# Side-chain replacements in an antibody Fv directed at a HicB family antitoxin

The site on this Lactobacillaceae HicB family antitoxin posed a mixed chemical problem. Its strands presented aliphatic and aromatic side chains, while the adjoining loops and helices carried many charged and polar groups. A binder had to cover the greasy surface without stranding those groups away from water or a partner.

Target sequence: MVEKKSGNIALRIDPELHEKITRLAAADQRSVNSYITKVLEKNVENSSFEDRQFVGTTVPGRKINDKNGLVDVSGIYYRYLIEDNQKVDKTANYVILEASGNVLTLRKIEETN

Starting Fv: VH: EVKLVESGGGLVKLGGSLKLSCAASGFTFSEYSMSWVRQTPEKRLELVAAISGDGSNSYYPDTVKGLFTISRDNAKNTLYLQMSRLKSEDTALYYCTRMKGPDDDDDSKDYWGQGTSVTVSS VL: DIVLTQSTSSLSASLGDRVTITCRASQDVEGLLSWYQQRPDGTVKLLIYYAKKLASGVPSRFSGSGSGTDYSLTITNLEQEDIATYFCQQRYVGKIPTFGGGTKLEIK

Folding the sequences together gives this model.
Amino acid sequence: MVEKKSGNIALRIDPELHEKITRLAAADQRSVNSYITKVLEKNVENSSFEDRQFVGTTVPGRKINDKNGLVDVSGIYYRYLIEDNQKVDKTANYVILEASGNVLTLRKIEETN
Amino acid sequence: EVKLVESGGGLVKLGGSLKLSCAASGFTFSEYSMSWVRQTPEKRLELVAAISGDGSNSYYPDTVKGLFTISRDNAKNTLYLQMSRLKSEDTALYYCTRMKGPDDDDDSKDYWGQGTSVTVSS
Amino acid sequence: DIVLTQSTSSLSASLGDRVTITCRASQDVEGLLSWYQQRPDGTVKLLIYYAKKLASGVPSRFSGSGSGTDYSLTITNLEQEDIATYFCQQRYVGKIPTFGGGTKLEIK
């Protein structure tokens, strides 16, 4: 039932996603191709119930360390990106918008009436 | 004066169930992640469950996933560990812990209770 | 899971000595490594976090070093109260924390 696949794959992605991947790859000292491969390998092997549970939950700003780039979720450390590179407000709450490997993208929750 | 006091340990038969409790005081309980760490008779330390301050996220190692459930009641300042289908390798001293967060804050420390003993017998 | 190996399970030393306890990780943990002291009465105390940072209230005769997969804890001017078992712990990003097997320190 299994056909042998080539190692070549063509992707069409949003230019904004391409830019984000390029930045993340550079931060990890990798080519874009190497970074994409790493992300795919991790998600194929590491697709777990807990990983999907992150998105949509909140993290208090006091759990974000803006000196070393770590955030604590349930006692587990992650790296993070703040949407639009905003500074961490330790008094605010953040929603987890997405998780890409060990990096969480966070958005500050503004208080509503 | 953070204080963590575990209870609910004891002798239980193979395949049985047990629920551990940890009474917390001296801090705003709902603001902190909590965890259970066990020490086996061979003296190895293993994290077996962790839960976020509001209870929305929890973590388990594969060895106990689907068998142990961590929960908390923030109104009662109490952490729980529900254990089911217990095996001999679950025999251990179970610690309630508040692990240090990522900050370098002087008041941010690890806190461990004295532990509650669980013995699983055949 | 990330496996931490403390190759020395037991160590004897004299008061005033310098001792070094090692910990090797099965993968790079990028300095997210802590050291814990467990006294004979079972009380557990964090000594070192982020490989090298001294936890609050810990005497400066304790220090940590290392990077990548290889880490160590050094105790200088050994005192009677240092009789304990020492565990390394990793808190690498995205991984459930794990502990080394421990190194028991005894005074000759």

All structures and binding outcomes described here came from computation, not from measurement. Numbering is sequential along each chain. Binder residues are marked VH or VL, and unmarked residues belong to the target.

In the starting model, VH CDR-H2 lay against V73, S74 and I76, and VL CDR-L3 ran along Y77 to R79. Salt bridges joined VH K65 to E50, VH D103 to K90, and VL E30 to R79. Each step made one replacement in the parent sequence, the best design up to that point, and was compared with it.

Step 1. Replacing V with W at position 93 of VL, in CDR-L3, left predicted binding about the same, and the parent sequence was kept. The valine had contacted Y78, R79 and N102. Tryptophan also reached K42, L70 and Y77, but the backbone hydrogen bond to N102 disappeared, which may have offset the wider coverage.

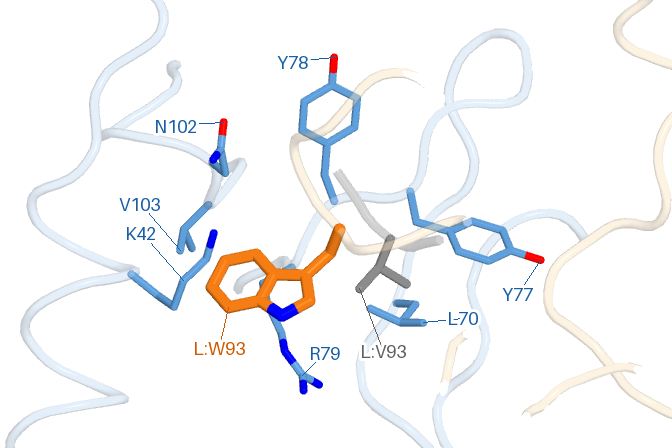
VL V to W at position 93 near target K42, L70, Y77, Y78, R79 and N102, with the old side chain gray, the new one orange and target residues blue. These views use one predicted model apiece and draw its polar contacts as dashes; the text follows the consensus of the predictions, so the two can differ.

Step 2. N to V at position 57 of VH, in CDR-H2, made no appreciable difference to predicted binding and was not adopted. Asparagine had touched V73 and hydrogen-bonded to T57 and, through its backbone, to S74. Valine gave up those bonds and rested against F54, T57, V73 and S74, apparently an even exchange of polar for nonpolar contact.

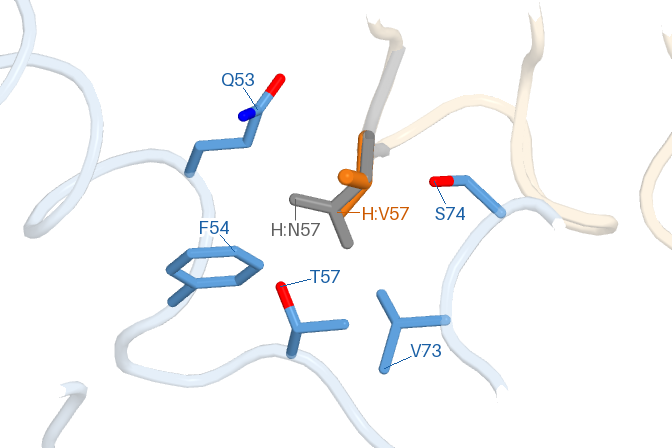
VH N to V at position 57 near target F54, T57, V73 and S74, with the old binder overlaid on the new pose.

Step 3. N to I at position 57 of VH gave a better predicted binder, which became the parent sequence. Isoleucine also lost the bond to T57, but it lay against Q53, F54, T57 and V73 while keeping the backbone bond to S74. VH S33 gained a hydrogen bond to the S74 backbone. The extra carbon probably filled this partly hydrophobic patch better than valine had.

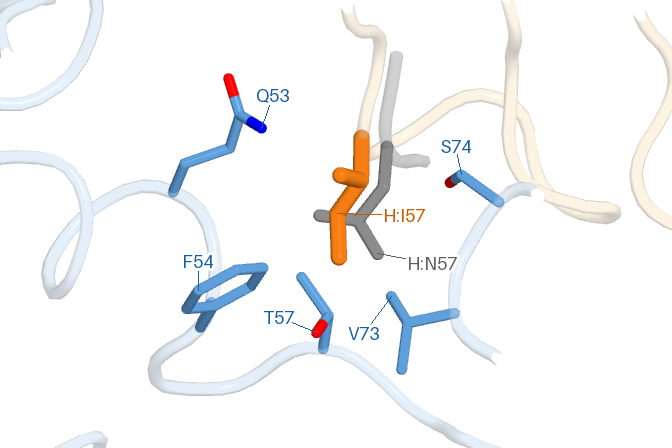
VH N to I at position 57 near target Q53, F54, T57, V73 and S74.

Step 4. Y to N at position 50 of VL, in CDR-L2, was predicted to weaken binding and was discarded. The tyrosine had hydrogen-bonded to N68 and leaned against Y77, whereas asparagine made no lasting contact. Although polar, it was presumably too short to reach N68, and it offered no ring to Y77.

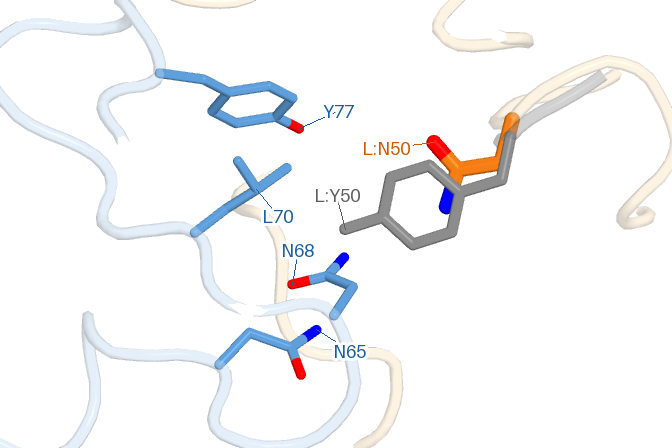
VL Y to N at position 50 near target N65, N68, L70 and Y77.

Step 5. With G to P at position 101 of VH, in CDR-H3, predicted binding was reduced, so glycine stayed. Both residues only grazed the target near D72 and Y77. Elsewhere, contacts shifted: VH Y32 met K63, but VH D103 lost its salt bridge to K90, and VH S52 and VH I57 lost backbone bonds to S74. Proline may have restricted a loop that needed glycine's conformational freedom.

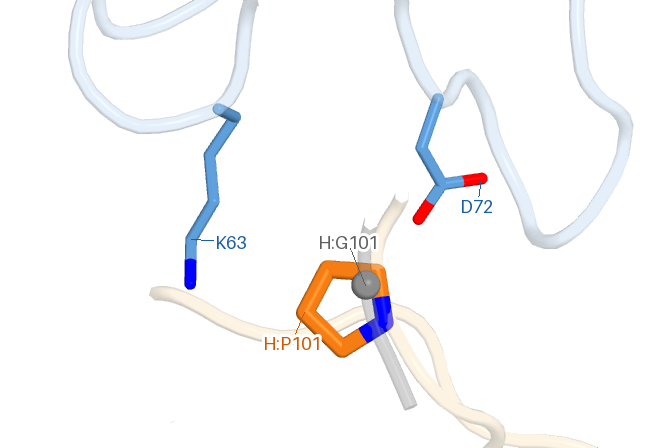
VH G to P at position 101 near target K63 and D72, with the old binder overlaid on the new pose.

Step 6. Predicted binding was essentially unchanged by Y to N at position 59 of VH, in CDR-H2, and tyrosine was retained. Its ring had contacted F54, S74, I76 and Y78, with a hydrogen bond to Y78. Asparagine kept the I76 contact and hydrogen-bonded to S74, suggesting that the full ring was dispensable.

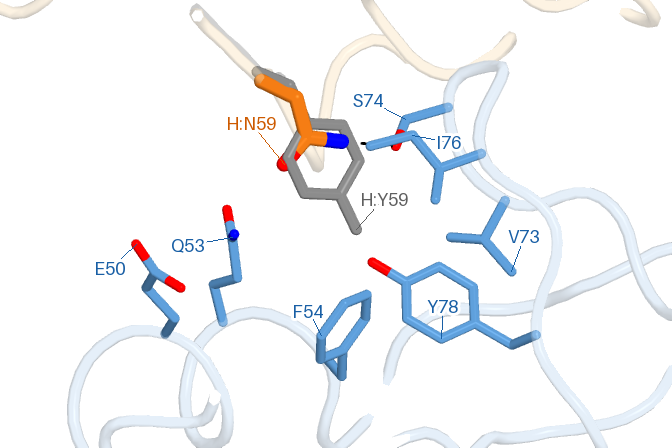
VH Y to N at position 59 near target F54, S74, I76 and Y78.

Step 7. The variant with V to P at position 93 of VL was predicted to bind more tightly and was carried forward. Proline kept Y78 and R79, added L70, and lost close contact with Y77 and N102. Unlike tryptophan, it preserved the backbone hydrogen bond to N102. Its ring may have held CDR-L3 in a shape suited to this strand, although contacts also shifted in VH, around K63, S74 and G75.

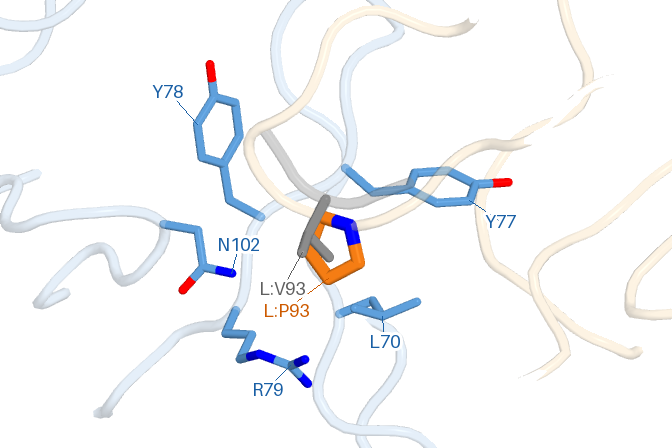
VL V to P at position 93 near target L70, Y77, Y78, R79 and N102.

Step 8. S to A at position 58 of VH, in CDR-H2, had no clear effect on predicted binding and was set aside. Both residues hydrogen-bonded to Q53 through the backbone, so the hydroxyl seemed unnecessary. The salt bridge between VH K65 and E50, absent from this parent sequence's model, reappeared.

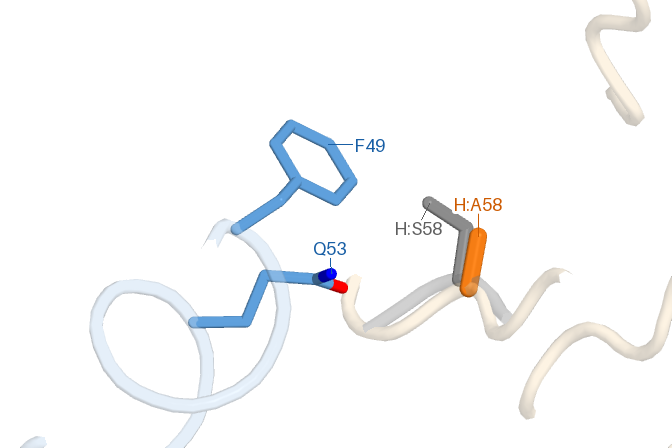
VH S to A at position 58 near target F49 and Q53.

Step 9. E to D at position 31 of VH, in CDR-H1, yielded a comparable predicted binder, and glutamate remained. Glutamate had lain against R62 with a backbone bond to K63. Aspartate kept both and added a backbone bond and a salt bridge to R62. Exposed ion pairs compete with water, which could explain the lack of benefit.

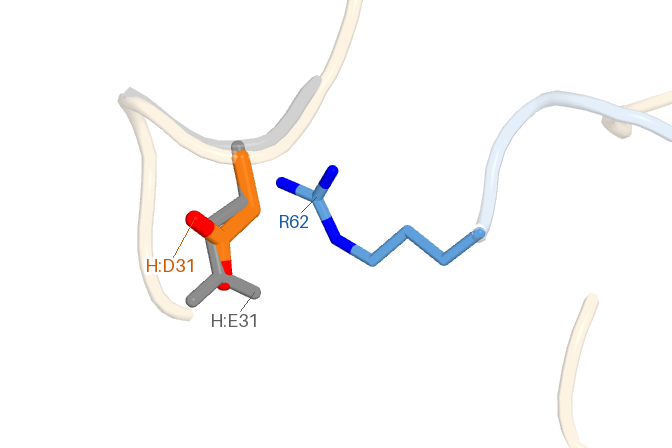
VH E to D at position 31 near target R62.

Step 10. After Y to M at position 92 of VL, in CDR-L3, predicted binding stayed level, and the replacement was dropped. Tyrosine had only brushed Y77, R79 and N102, and methionine only Y77, consistent with a peripheral role. Neighbouring VL P93 gained contact with Y77 but lost its backbone bond to N102.

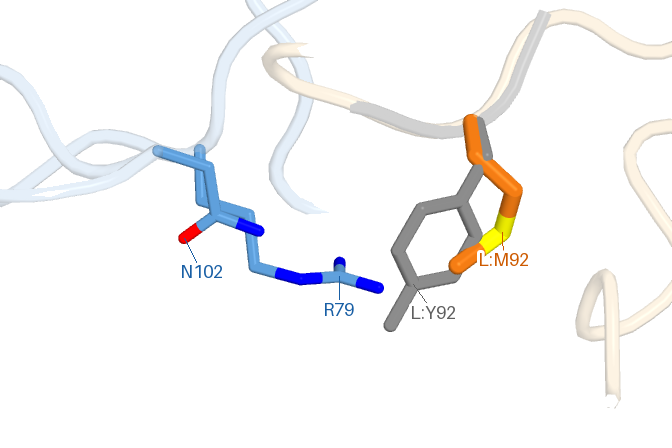
VL Y to M at position 92 near target R79 and N102.

Step 11. E to Y at position 31 of VH was predicted to bind about as tightly as the parent sequence, which was kept. Tyrosine rested against R62 as glutamate had, and its backbone bonded to both R62 and K63. A negative charge thus appeared unnecessary here.

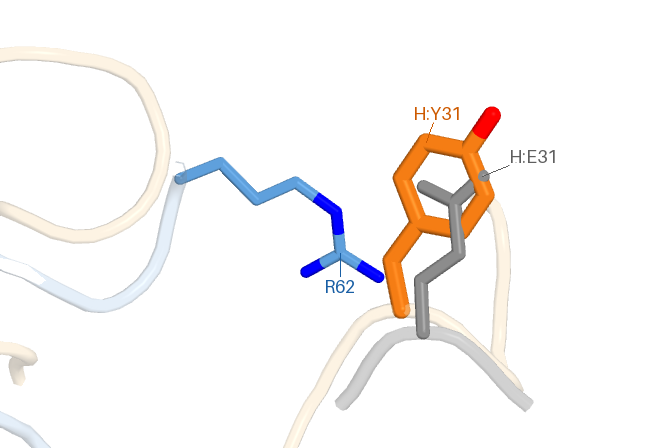
VH E to Y at position 31 near target R62.

Step 12. I to T at position 96 of VL, in CDR-L3, improved predicted binding and entered the parent sequence. Isoleucine had made only marginal contact with I76, and threonine had no persistent target contact. The salt bridge between VH K65 and E50 returned, but it had also done so without benefit in steps 8 and 9. The contacts therefore did not explain the gain.

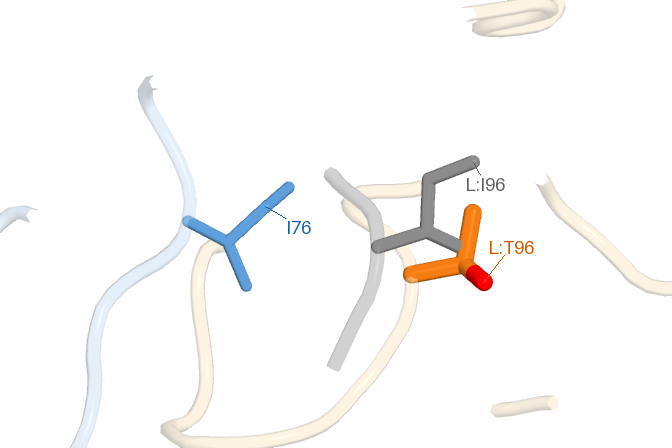
VL I to T at position 96 near target I76.

Step 13. Y to K at position 59 of VH produced a poorer predicted binder and was rejected. Lysine kept tyrosine's contact with I76 and formed a salt bridge to E50, while VL P97 lost its contact with I76. Since neutral asparagine had been tolerated in an earlier parent sequence, the likelier cause was a charge beside hydrophobic I76, or disturbed packing there, rather than loss of the ring.

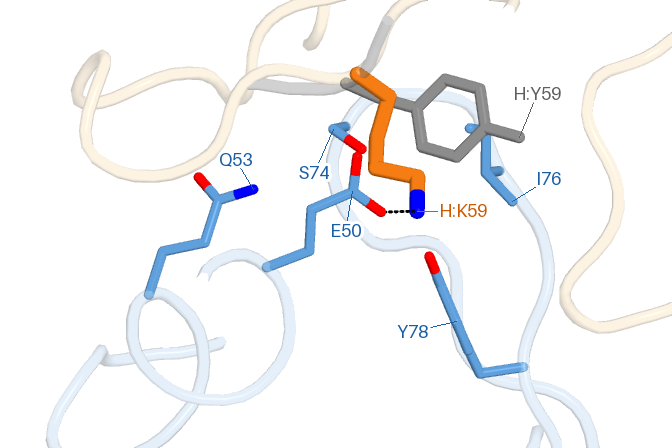
VH Y to K at position 59 near target E50, Q53, S74, I76 and Y78.

Step 14. S to N at position 56 of VH, in CDR-H2, left predicted binding much as it was and was not kept. Serine had skimmed Q53 and T57, and asparagine skimmed only T57. Neither small polar residue appeared to contribute much at this edge.

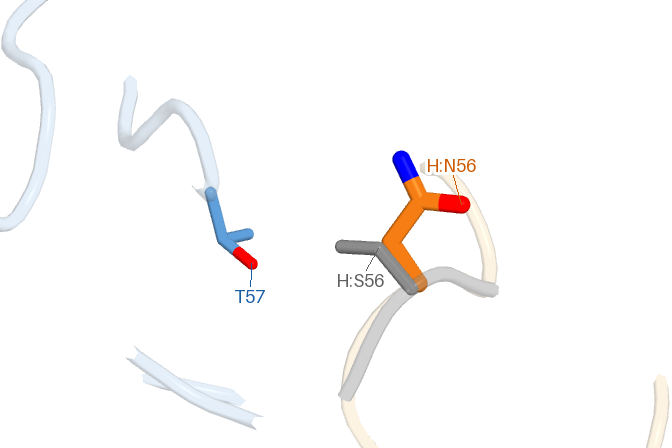
VH S to N at position 56 near target T57.

Step 15. K to E at position 109 of VH, in CDR-H3, neither strengthened nor weakened predicted binding appreciably, so lysine stayed. Neither residue engaged the target steadily, which probably explained why reversing the charge mattered so little. VH E31 lost a backbone bond to R62 without evident cost.

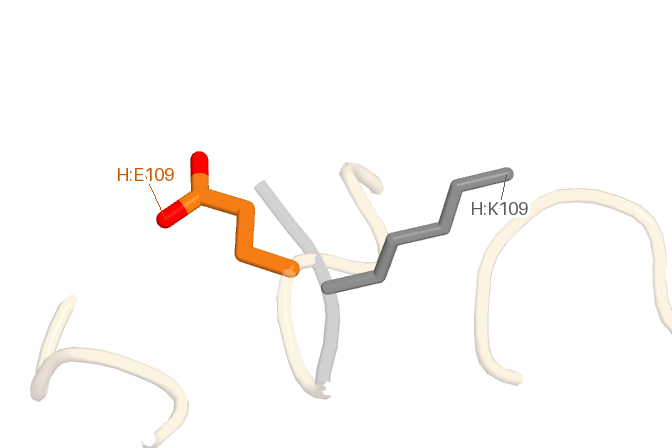
VH K to E at position 109, with no target residue close enough to be drawn.

Step 16. E to D at position 31 of VH, now tested in the newer parent sequence, again left predicted binding about unchanged and was not adopted. Glutamate had contacted R62 and made backbone bonds to R62 and K63. Aspartate retained only the bond to K63, and the salt bridge of step 9 did not recur.

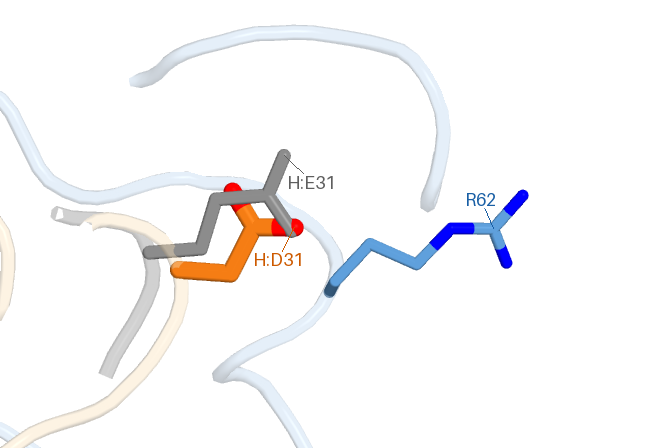
VH E to D at position 31 near target R62.

The best design overall came from step 12 and combined N to I at position 57 of VH with V to P at position 93 and I to T at position 96 of VL. It was a far better predicted binder than the starting Fv, and its interface was modelled with confidence.

Final Fv: VH: EVKLVESGGGLVKLGGSLKLSCAASGFTFSEYSMSWVRQTPEKRLELVAAISGDGSISYYPDTVKGLFTISRDNAKNTLYLQMSRLKSEDTALYYCTRMKGPDDDDDSKDYWGQGTSVTVSS VL: DIVLTQSTSSLSASLGDRVTITCRASQDVEGLLSWYQQRPDGTVKLLIYYAKKLASGVPSRFSGSGSGTDYSLTITNLEQEDIATYFCQQRYPGKTPTFGGGTKLEIK

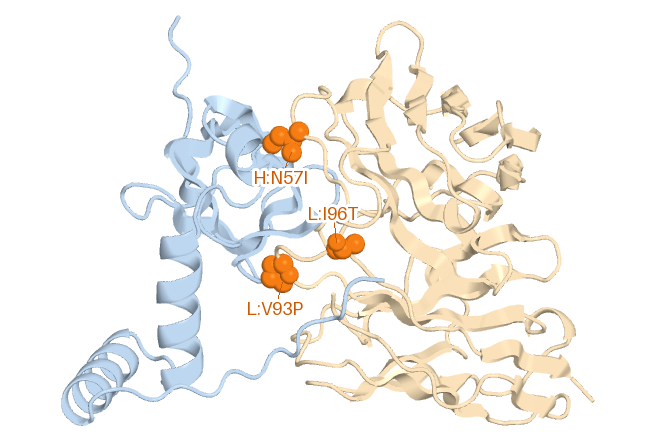
The whole final complex, with the target pale blue, the binder pale orange and side chains that differ from the start as orange spheres.

For this target, the predictions favored nonpolar side chains of well-matched shape at two places. At VH position 57, isoleucine covered the patch around F54 and V73, where valine brought no gain. At VL position 93, proline fitted against L70 and Y77 to R79, where bulky tryptophan brought none. They also favored tyrosine at VL position 50 to reach N68, glycine at VH position 101, an uncharged residue at VH position 59 beside I76 and, for unclear reasons, threonine over isoleucine at VL position 96.

Other contacts carried the modelled interface but were never tested by replacement. VH S33, VL R91 and VL G94 hydrogen-bonded along the stretch from S74 to Y77, while VH P102 met K63 and D72 and VL P97 met I76. Acidic VH D103, VH D105 and VL E30 paired with K90, K67 and R79, respectively, and VH K65 paired with E50.

The replacements tried at VH positions 31, 56, 58 and 109 and VL position 92 made little difference. The predictions argued against shortening VL Y50 to asparagine, stiffening CDR-H3 with proline at VH position 101, and placing lysine at VH position 59, even though it formed a salt bridge.